The target was the bacterial UPF0235 protein A3A93_00455, or possibly one domain of it. The site was a patch of β-strands and adjoining loops, and the binder was a nanobody (VHH).

Target sequence: MKIIVVAHPNAKNPRIEKDMLGTLHVYINQPPLEGKANKAIIESLAKFFNTKKNKIMLLSGEKSKYKVFEILIKSLQEIELGSVK

Starting nanobody: QVQLVESGGGLVQAGGSLRLSCAASGFKDRILEMAWYRQAPGKQRELVAAILGPNITKYADFVKGRFTISRGNAKNTVYLQMNSLSVEDTAVYYCATSLDGRDDPIKYYWGQGTQVTVSS

In silico complex, binder last:
Amino acid sequence: MKIIVVAHPNAKNPRIEKDMLGTLHVYINQPPLEGKANKAIIESLAKFFNTKKNKIMLLSGEKSKYKVFEILIKSLQEIELGSVK
Amino acid sequence: QVQLVESGGGLVQAGGSLRLSCAASGFKDRILEMAWYRQAPGKQRELVAAILGPNITKYADFVKGRFTISRGNAKNTVYLQMNSLSVEDTAVYYCATSLDGRDDPIKYYWGQGTQVTVSS
């Protein structure tokens, strides 16, 4: 599953907010330093989707506030559906 | 104070094309996303296309490559190029935008809509 994220670094109130287009606005209190911000975003997304960090991959926007992530929830569903196959 | 003005709607024969425009004003560079929605009589309003940042785009499945959303050089303008129109595309088309609320929830604004009518 691909998701579009808008990063909001230096936020006073860390949170995730879904907008009317299905885009996730990820608010983190870390500065916009690329390695630290991206790590914090992945941690927030893992909690939001109730999954592991290694199931979340940055596809594009490493240096942009506009990011696309891949989330392997479908592979978790396929493991759950292993009773069918 | 945020205003969205759609234009470019009208009557067109099936198979034809239209280009919708939406100009946004009053937002002081806080626009996050711009989108086109449509609503046919008796149906729910539905997403058609959205653009985020310089080049991230989304399209509804029914678009099937016929429509293209783009940004214009005219500050905070988006376009919807609609090709291969069919009667099922008849609707009022709305421009919408989301603004960064910072510590407040994200705010959403809608235009007045522009009618697109496709005749067979």

All structures were computed, and each mutation's effect was inferred from the predicted interface rather than measured. Numbering runs sequentially along each chain, not by an antibody scheme, and residues belong to the binder unless marked as the target's. Each mutant was made from the template, meaning the best design up to that point.

In the starting model, target loop residues M20 and L21 lay against a largely hydrophobic binder surface that included Y37, L47, A50, Y108 and W110. CDR2 reached target I4 and T23, while CDR1 and CDR3 both met target H8 and H25.

## Mutant 1: S98K

On this prediction, S98K would make binding much weaker. In CDR3, S98 had only grazed target D19. Lysine might have paired with that acid, but the mutant could not be placed reliably on the target, perhaps because a long, charged side chain did not fit there.

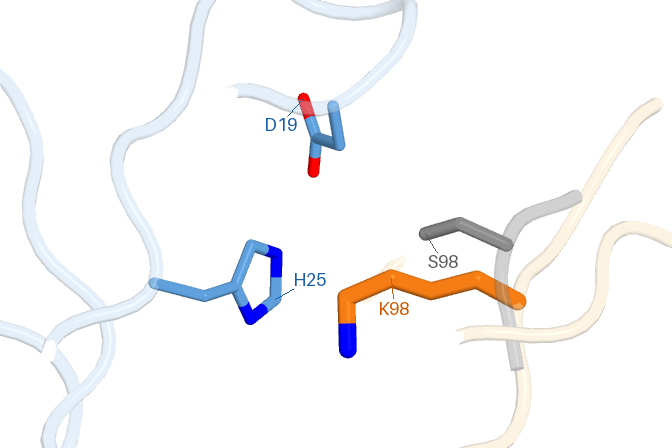
S98K beside target D19 and H25, with the old side chain gray, the new one orange and target residues blue. These views use one predicted model apiece and draw its polar contacts as dashes; the text goes by what most predictions agree on, which may be fewer bonds.

## Mutant 2: L32D+E33A+S98L+D100T

The takeaway for L32D+E33A+S98L+D100T was that predicted binding improved. In CDR1, L32 had rested on target H8 and H25, whereas D32 formed a salt bridge with target K65 and a backbone hydrogen bond to target Y66. E33A gave up a hydrogen bond to target T23 but removed a negative charge from beside target D19.

In CDR3, L98 settled against target D19 and L21, and T100 kept the contact with target H8. The loop also traded contacts at target R15 and E17 for target N10 and A11. Better charge matching and fuller packing may both have helped, though no mutation was tested alone. All four were carried forward.

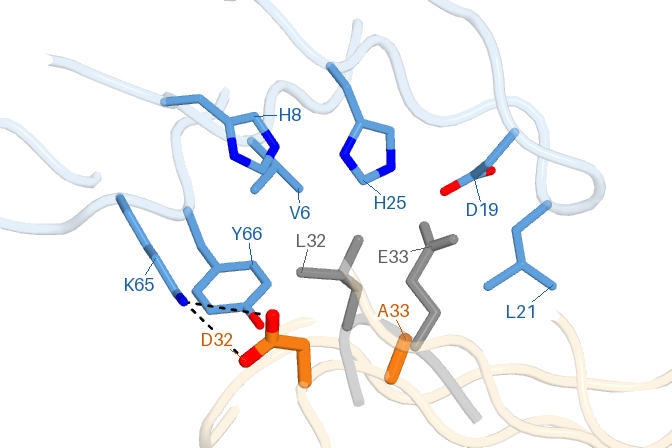
L32D+E33A near target H8, D19, H25, K65 and Y66.

## Mutant 3: I31P+L99T

Following I31P+L99T, the target was predicted to be bound better than by the template. Neither position 31 in CDR1 nor 99 in CDR3 held a stable target contact before or after. In CDR2, however, L52 moved from target Y66 to target L21 and T23, and P54 came against target Y66. The benefit may have been indirect, through loop shape. This mutant became the template.

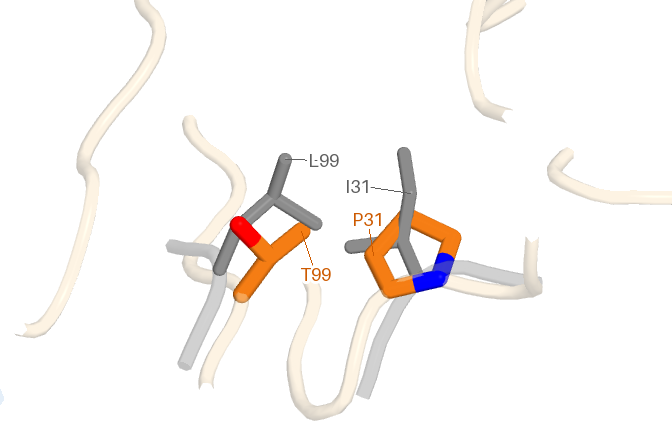
I31P+L99T, with no target residue close enough to be drawn.

## Mutant 4: Y108A

Y108A was a large loss for predicted binding. This CDR3 tyrosine had lain against target D19 and M20 and hydrogen-bonded to the latter's backbone. Alanine still touched target M20 but lost the other interactions, suggesting that the ring's reach and its hydroxyl mattered.

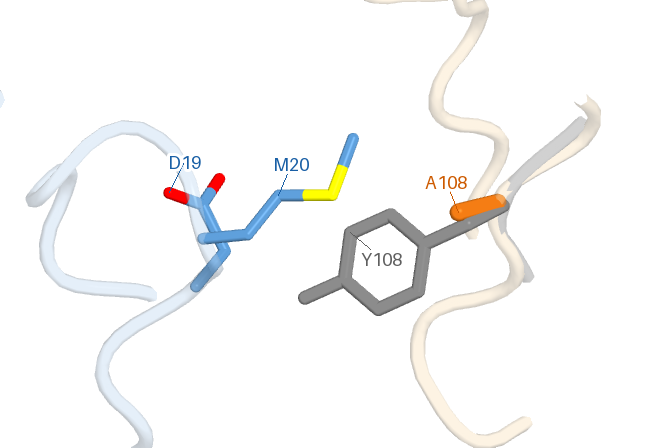
Y108A beside target D19 and M20.

## Mutant 5: A35E+L98Y+D103W+I106D

Against the template, A35E+L98Y+D103W+I106D was predicted to leave the nanobody a far poorer binder. A35 and L98 had bordered target L21, D103 had hydrogen-bonded to the backbone of target K12, and I106 had covered target D19 and H25. No dependable pose emerged. Placing acids beside target L21 and D19 was plausibly unfavorable, as was the added aromatic bulk.

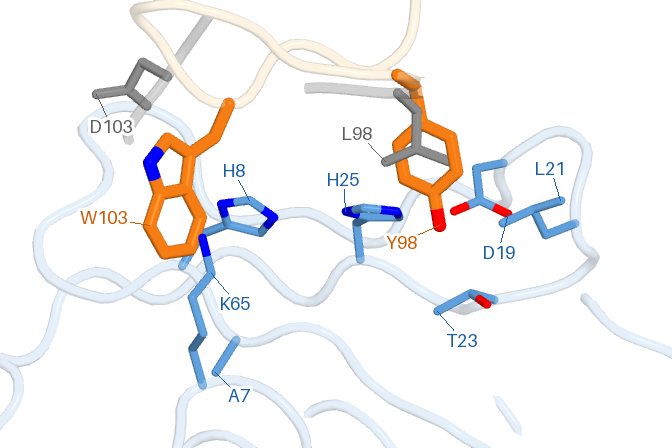
L98Y+D103W laid onto the template's pose, with target H8, D19, L21 and H25.

## Mutant 6: D32K+A35R

With D32K+A35R made, the nanobody was expected to bind much worse. D32K put a positive charge where an acid had paired with target K65, and A35R put a large charged group near target L21. Either CDR1 change could have been responsible, and the modelled complex was too uncertain to tell.

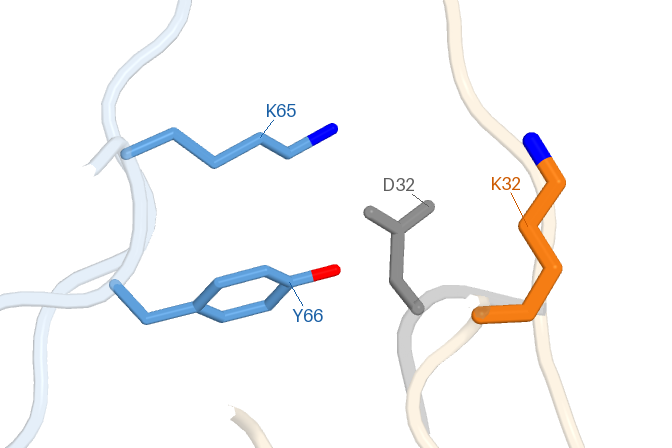
D32K beside target K65 and Y66.

## Mutant 7: I106G

By this prediction, I106G would weaken binding greatly. The isoleucine had lain across target D19 and H25, and without it no reliable binding mode was found. Glycine removes the side chain and loosens the backbone, so both packing and CDR3 shape may have suffered.

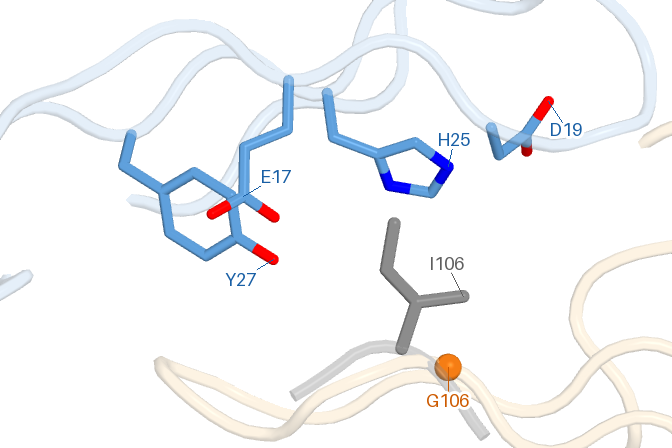
I106G with target E17, D19, H25 and Y27.

## Mutant 8: D32L+A33V+L98I+R102K

For D32L+A33V+L98I+R102K, the takeaway was that predicted binding held about steady. L32 lost the salt bridge to target K65 but leaned on target Y66, and V33 made only glancing contacts. I98 touched target M20 as well as target D19 and L21, K102 met target N10 and A11, and T100 gained a hydrogen bond to target Y27. Gains may have offset losses, and the salt bridge appeared dispensable in this combination. The template was unchanged.

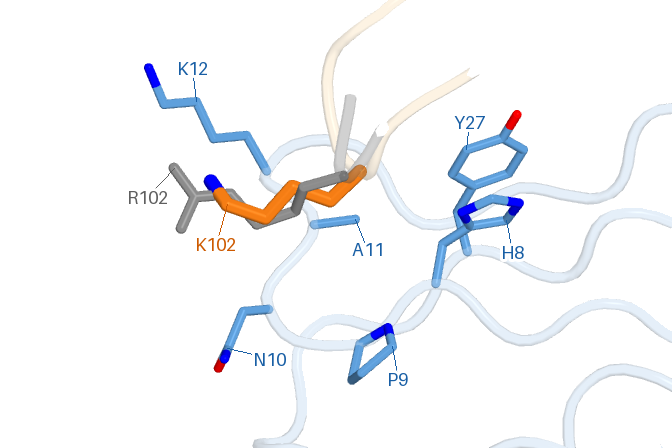
R102K near target N10, A11, K12 and Y27.

## Mutant 9: Y108K

After Y108K, the target was expected to be bound far less well than by the template. Lysine offered a charge complementary to target D19, yet the model found no convincing placement. That charge apparently could not replace the tyrosine's ring and its hydrogen bond to target M20.

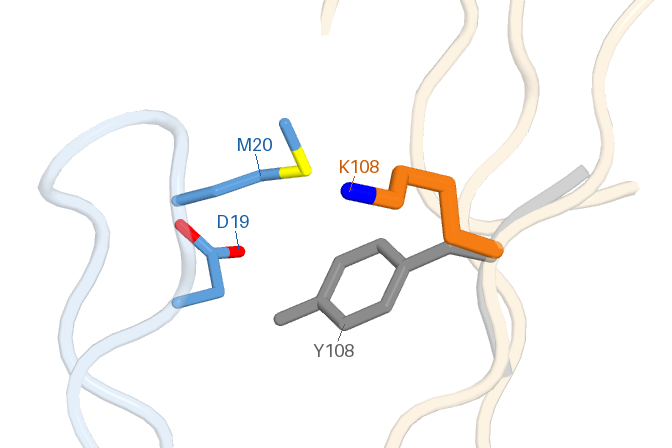
Y108K beside target D19 and M20.

## Mutant 10: P54I+A96F+T100L+D103Y

P54I+A96F+T100L+D103Y was a heavy loss for computed binding. I54 lost the proline's contact with target Y66, and Y103 lost the aspartate's hold on target A11 and K12. L100 stayed on target H8. F96 pressed against target M20 and L21, but framework Y37 lost its packing against that methionine, so the new ring may have displaced an existing contact.

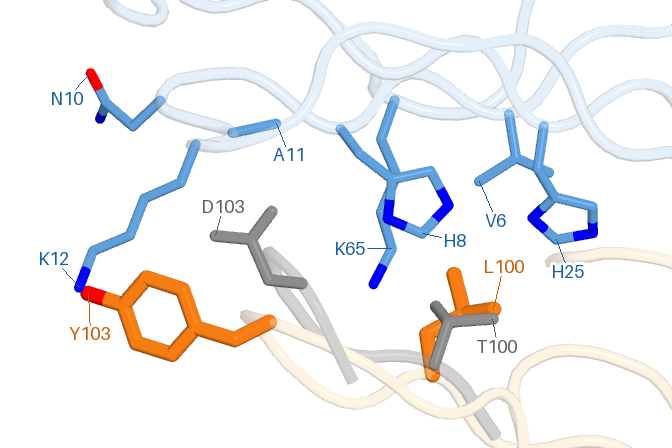
T100L+D103Y near target H8, N10, A11 and K12.

## Mutant 11: A35V+L98H

Relative to the template, A35V+L98H was predicted to give a much poorer binder. V35 made fuller contact with target M20 and L21 than alanine had, but H98 shifted from target L21 to M20, and Y37 also lost target L21. Crowding or a polar ring may have disturbed this hydrophobic cluster.

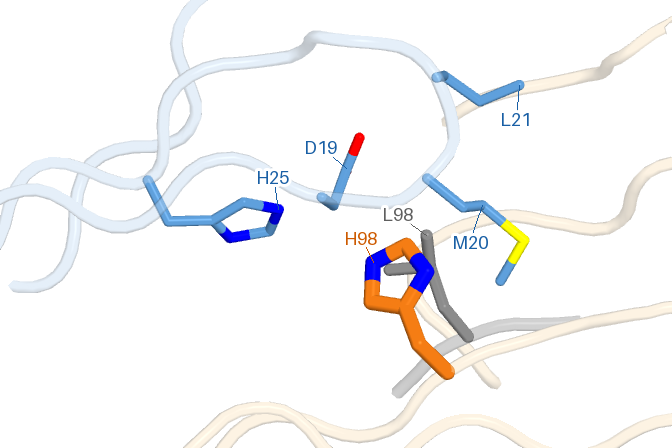
L98H with target D19, M20, L21 and H25.

## Mutant 12: D32M+A33R+P54M+R102L

If D32M+A33R+P54M+R102L were made, the nanobody would be expected to bind far worse. R33 gained a salt bridge with target D19 and a hydrogen bond to target T23. However, M32 and M54 no longer held the target's K65 and Y66 region, and L102 only skimmed the loop around target N10. The new charge pair seemingly could not cover those losses.

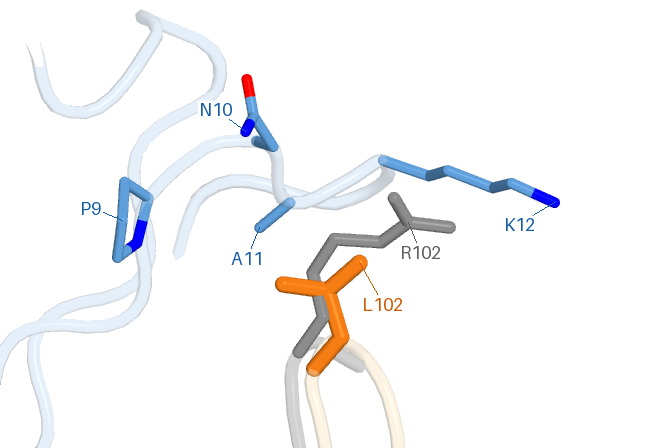
R102L beside target P9, N10, A11 and K12.

## Mutant 13: Y108I

On this prediction, Y108I would make binding far weaker. Like alanine, isoleucine still touched target M20 but lost the hydrogen bond to its backbone and the contact with target D19. Together, the replacements at 108 suggested that neither hydrophobicity nor positive charge alone could stand in for tyrosine.

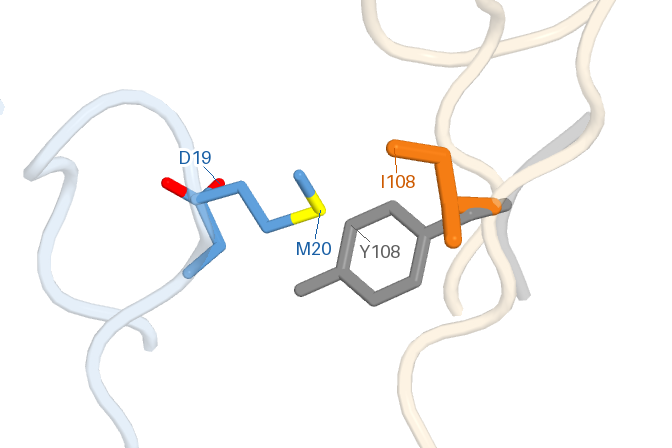
Y108I beside target D19 and M20.

## Mutant 14: G53R+T100L+R102Y+D104S

The takeaway for G53R+T100L+R102Y+D104S was that predicted binding deteriorated sharply. G53 had sat close to target Y66, T100 on target H8, R102 on target N10, and D104 loosely by target R15 and Y27. Arginine may have crowded CDR2, but without a trustworthy pose the contacts could not explain the result.

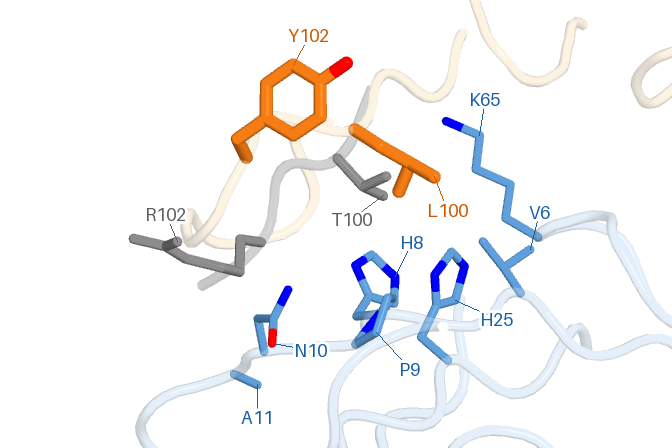
T100L+R102Y near target H8, P9, N10 and A11.

## Mutant 15: L52V

Following L52V, the target was predicted to be bound better than by the template. Leucine had contacted target L21 and T23, whereas valine nestled against target I4 and Y66, and nearby I56 gained target V68. The shorter, branched side chain probably let CDR2 sit more snugly on these hydrophobic strand residues. L52V was carried forward.

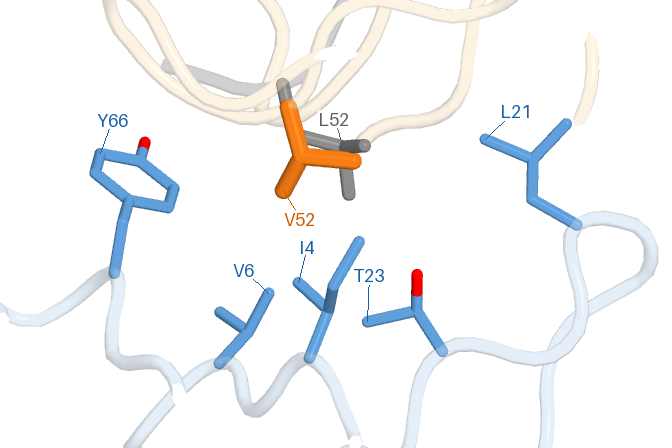
L52V among target I4, L21, T23 and Y66.

## Mutant 16: D32Y+G53K+G101S+D103N

D32Y+G53K+G101S+D103N was a large loss for modelled binding. Y32 reached target V6 and hydrogen-bonded to target D19 and H25, but gave up the salt bridge with target K65. K53 lay on target Y66, S101 made no lasting contact, and N103 lost the hydrogen bond to target K12. The new contacts apparently did not compensate, though no single cause was isolated.

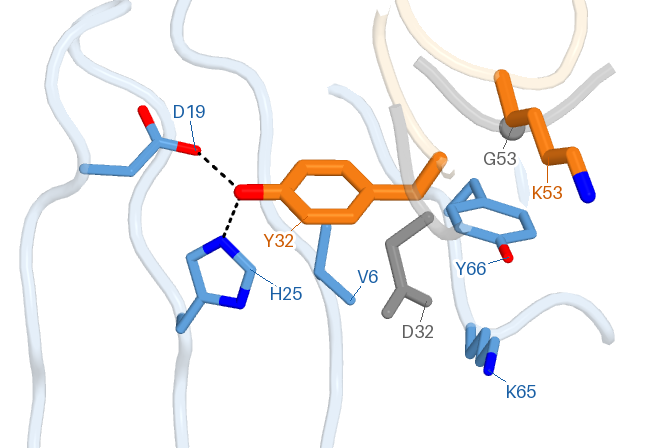
D32Y+G53K with target V6, D19, H25, K65 and Y66.

## Mutant 17: D32L+A33R+V52I+K58N

Against the template, D32L+A33R+V52I+K58N was predicted to leave a far poorer binder. No reliable complex was obtained. K58 had lain along target I4 and hydrogen-bonded to the backbone of target L21, a span asparagine may have been too short to cover. Added bulk at 33 and 52 could also have hurt, while L32 had been tolerated in another combination.

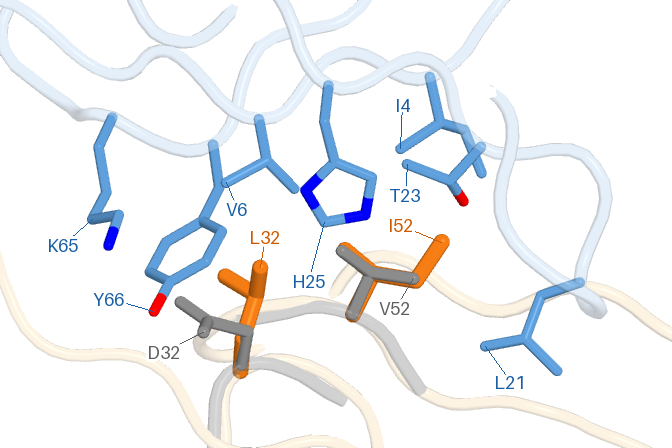
D32L+V52I laid onto the template's pose, with target I4, K65 and Y66.

## The resulting design

The best design was mutant 15, which carried I31P+L32D+E33A+L52V+S98L+L99T+D100T. It was predicted to bind far better than the start, with moderate confidence in the modelled interface.

Final sequence: QVQLVESGGGLVQAGGSLRLSCAASGFKDRPDAMAWYRQAPGKQRELVAAIVGPNITKYADFVKGRFTISRGNAKNTVYLQMNSLSVEDTAVYYCATLTTGRDDPIKYYWGQGTQVTVSS

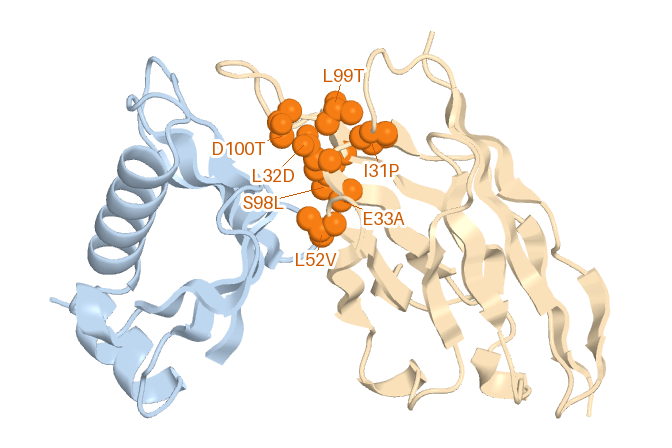
The final complex, with the target pale blue, the binder pale orange and side chains that differ from the start as orange spheres.

## What the target wanted

The predictions favored a hydrophobic cradle for target M20 and L21, built from Y37, A50, W110, an aliphatic residue at 98 and tyrosine at 108. Y37, K58 and Y108 also hydrogen-bonded to that loop's backbone. Single mutations gave the clearest support for Y108, for I106 over target D19 and H25, and for a compact valine at 52, which joined P54 and I56 on the patch formed by target I4, Y66 and V68.

Evidence from combined mutations was less direct. It favored an acid at 32 facing target K65, although leucine was tolerated once, along with a small neutral residue at 33, T100 on target H8, D103 at the backbone of target K12, and the P31 and T99 pair.

The predictions argued against replacing Y108, stripping the side chain from 106 or putting lysine at 98. Charged residues at 35, long basic ones at 33 or 53, and aromatic rings at 98 appeared only in combinations predicted to bind much worse, and so warranted caution.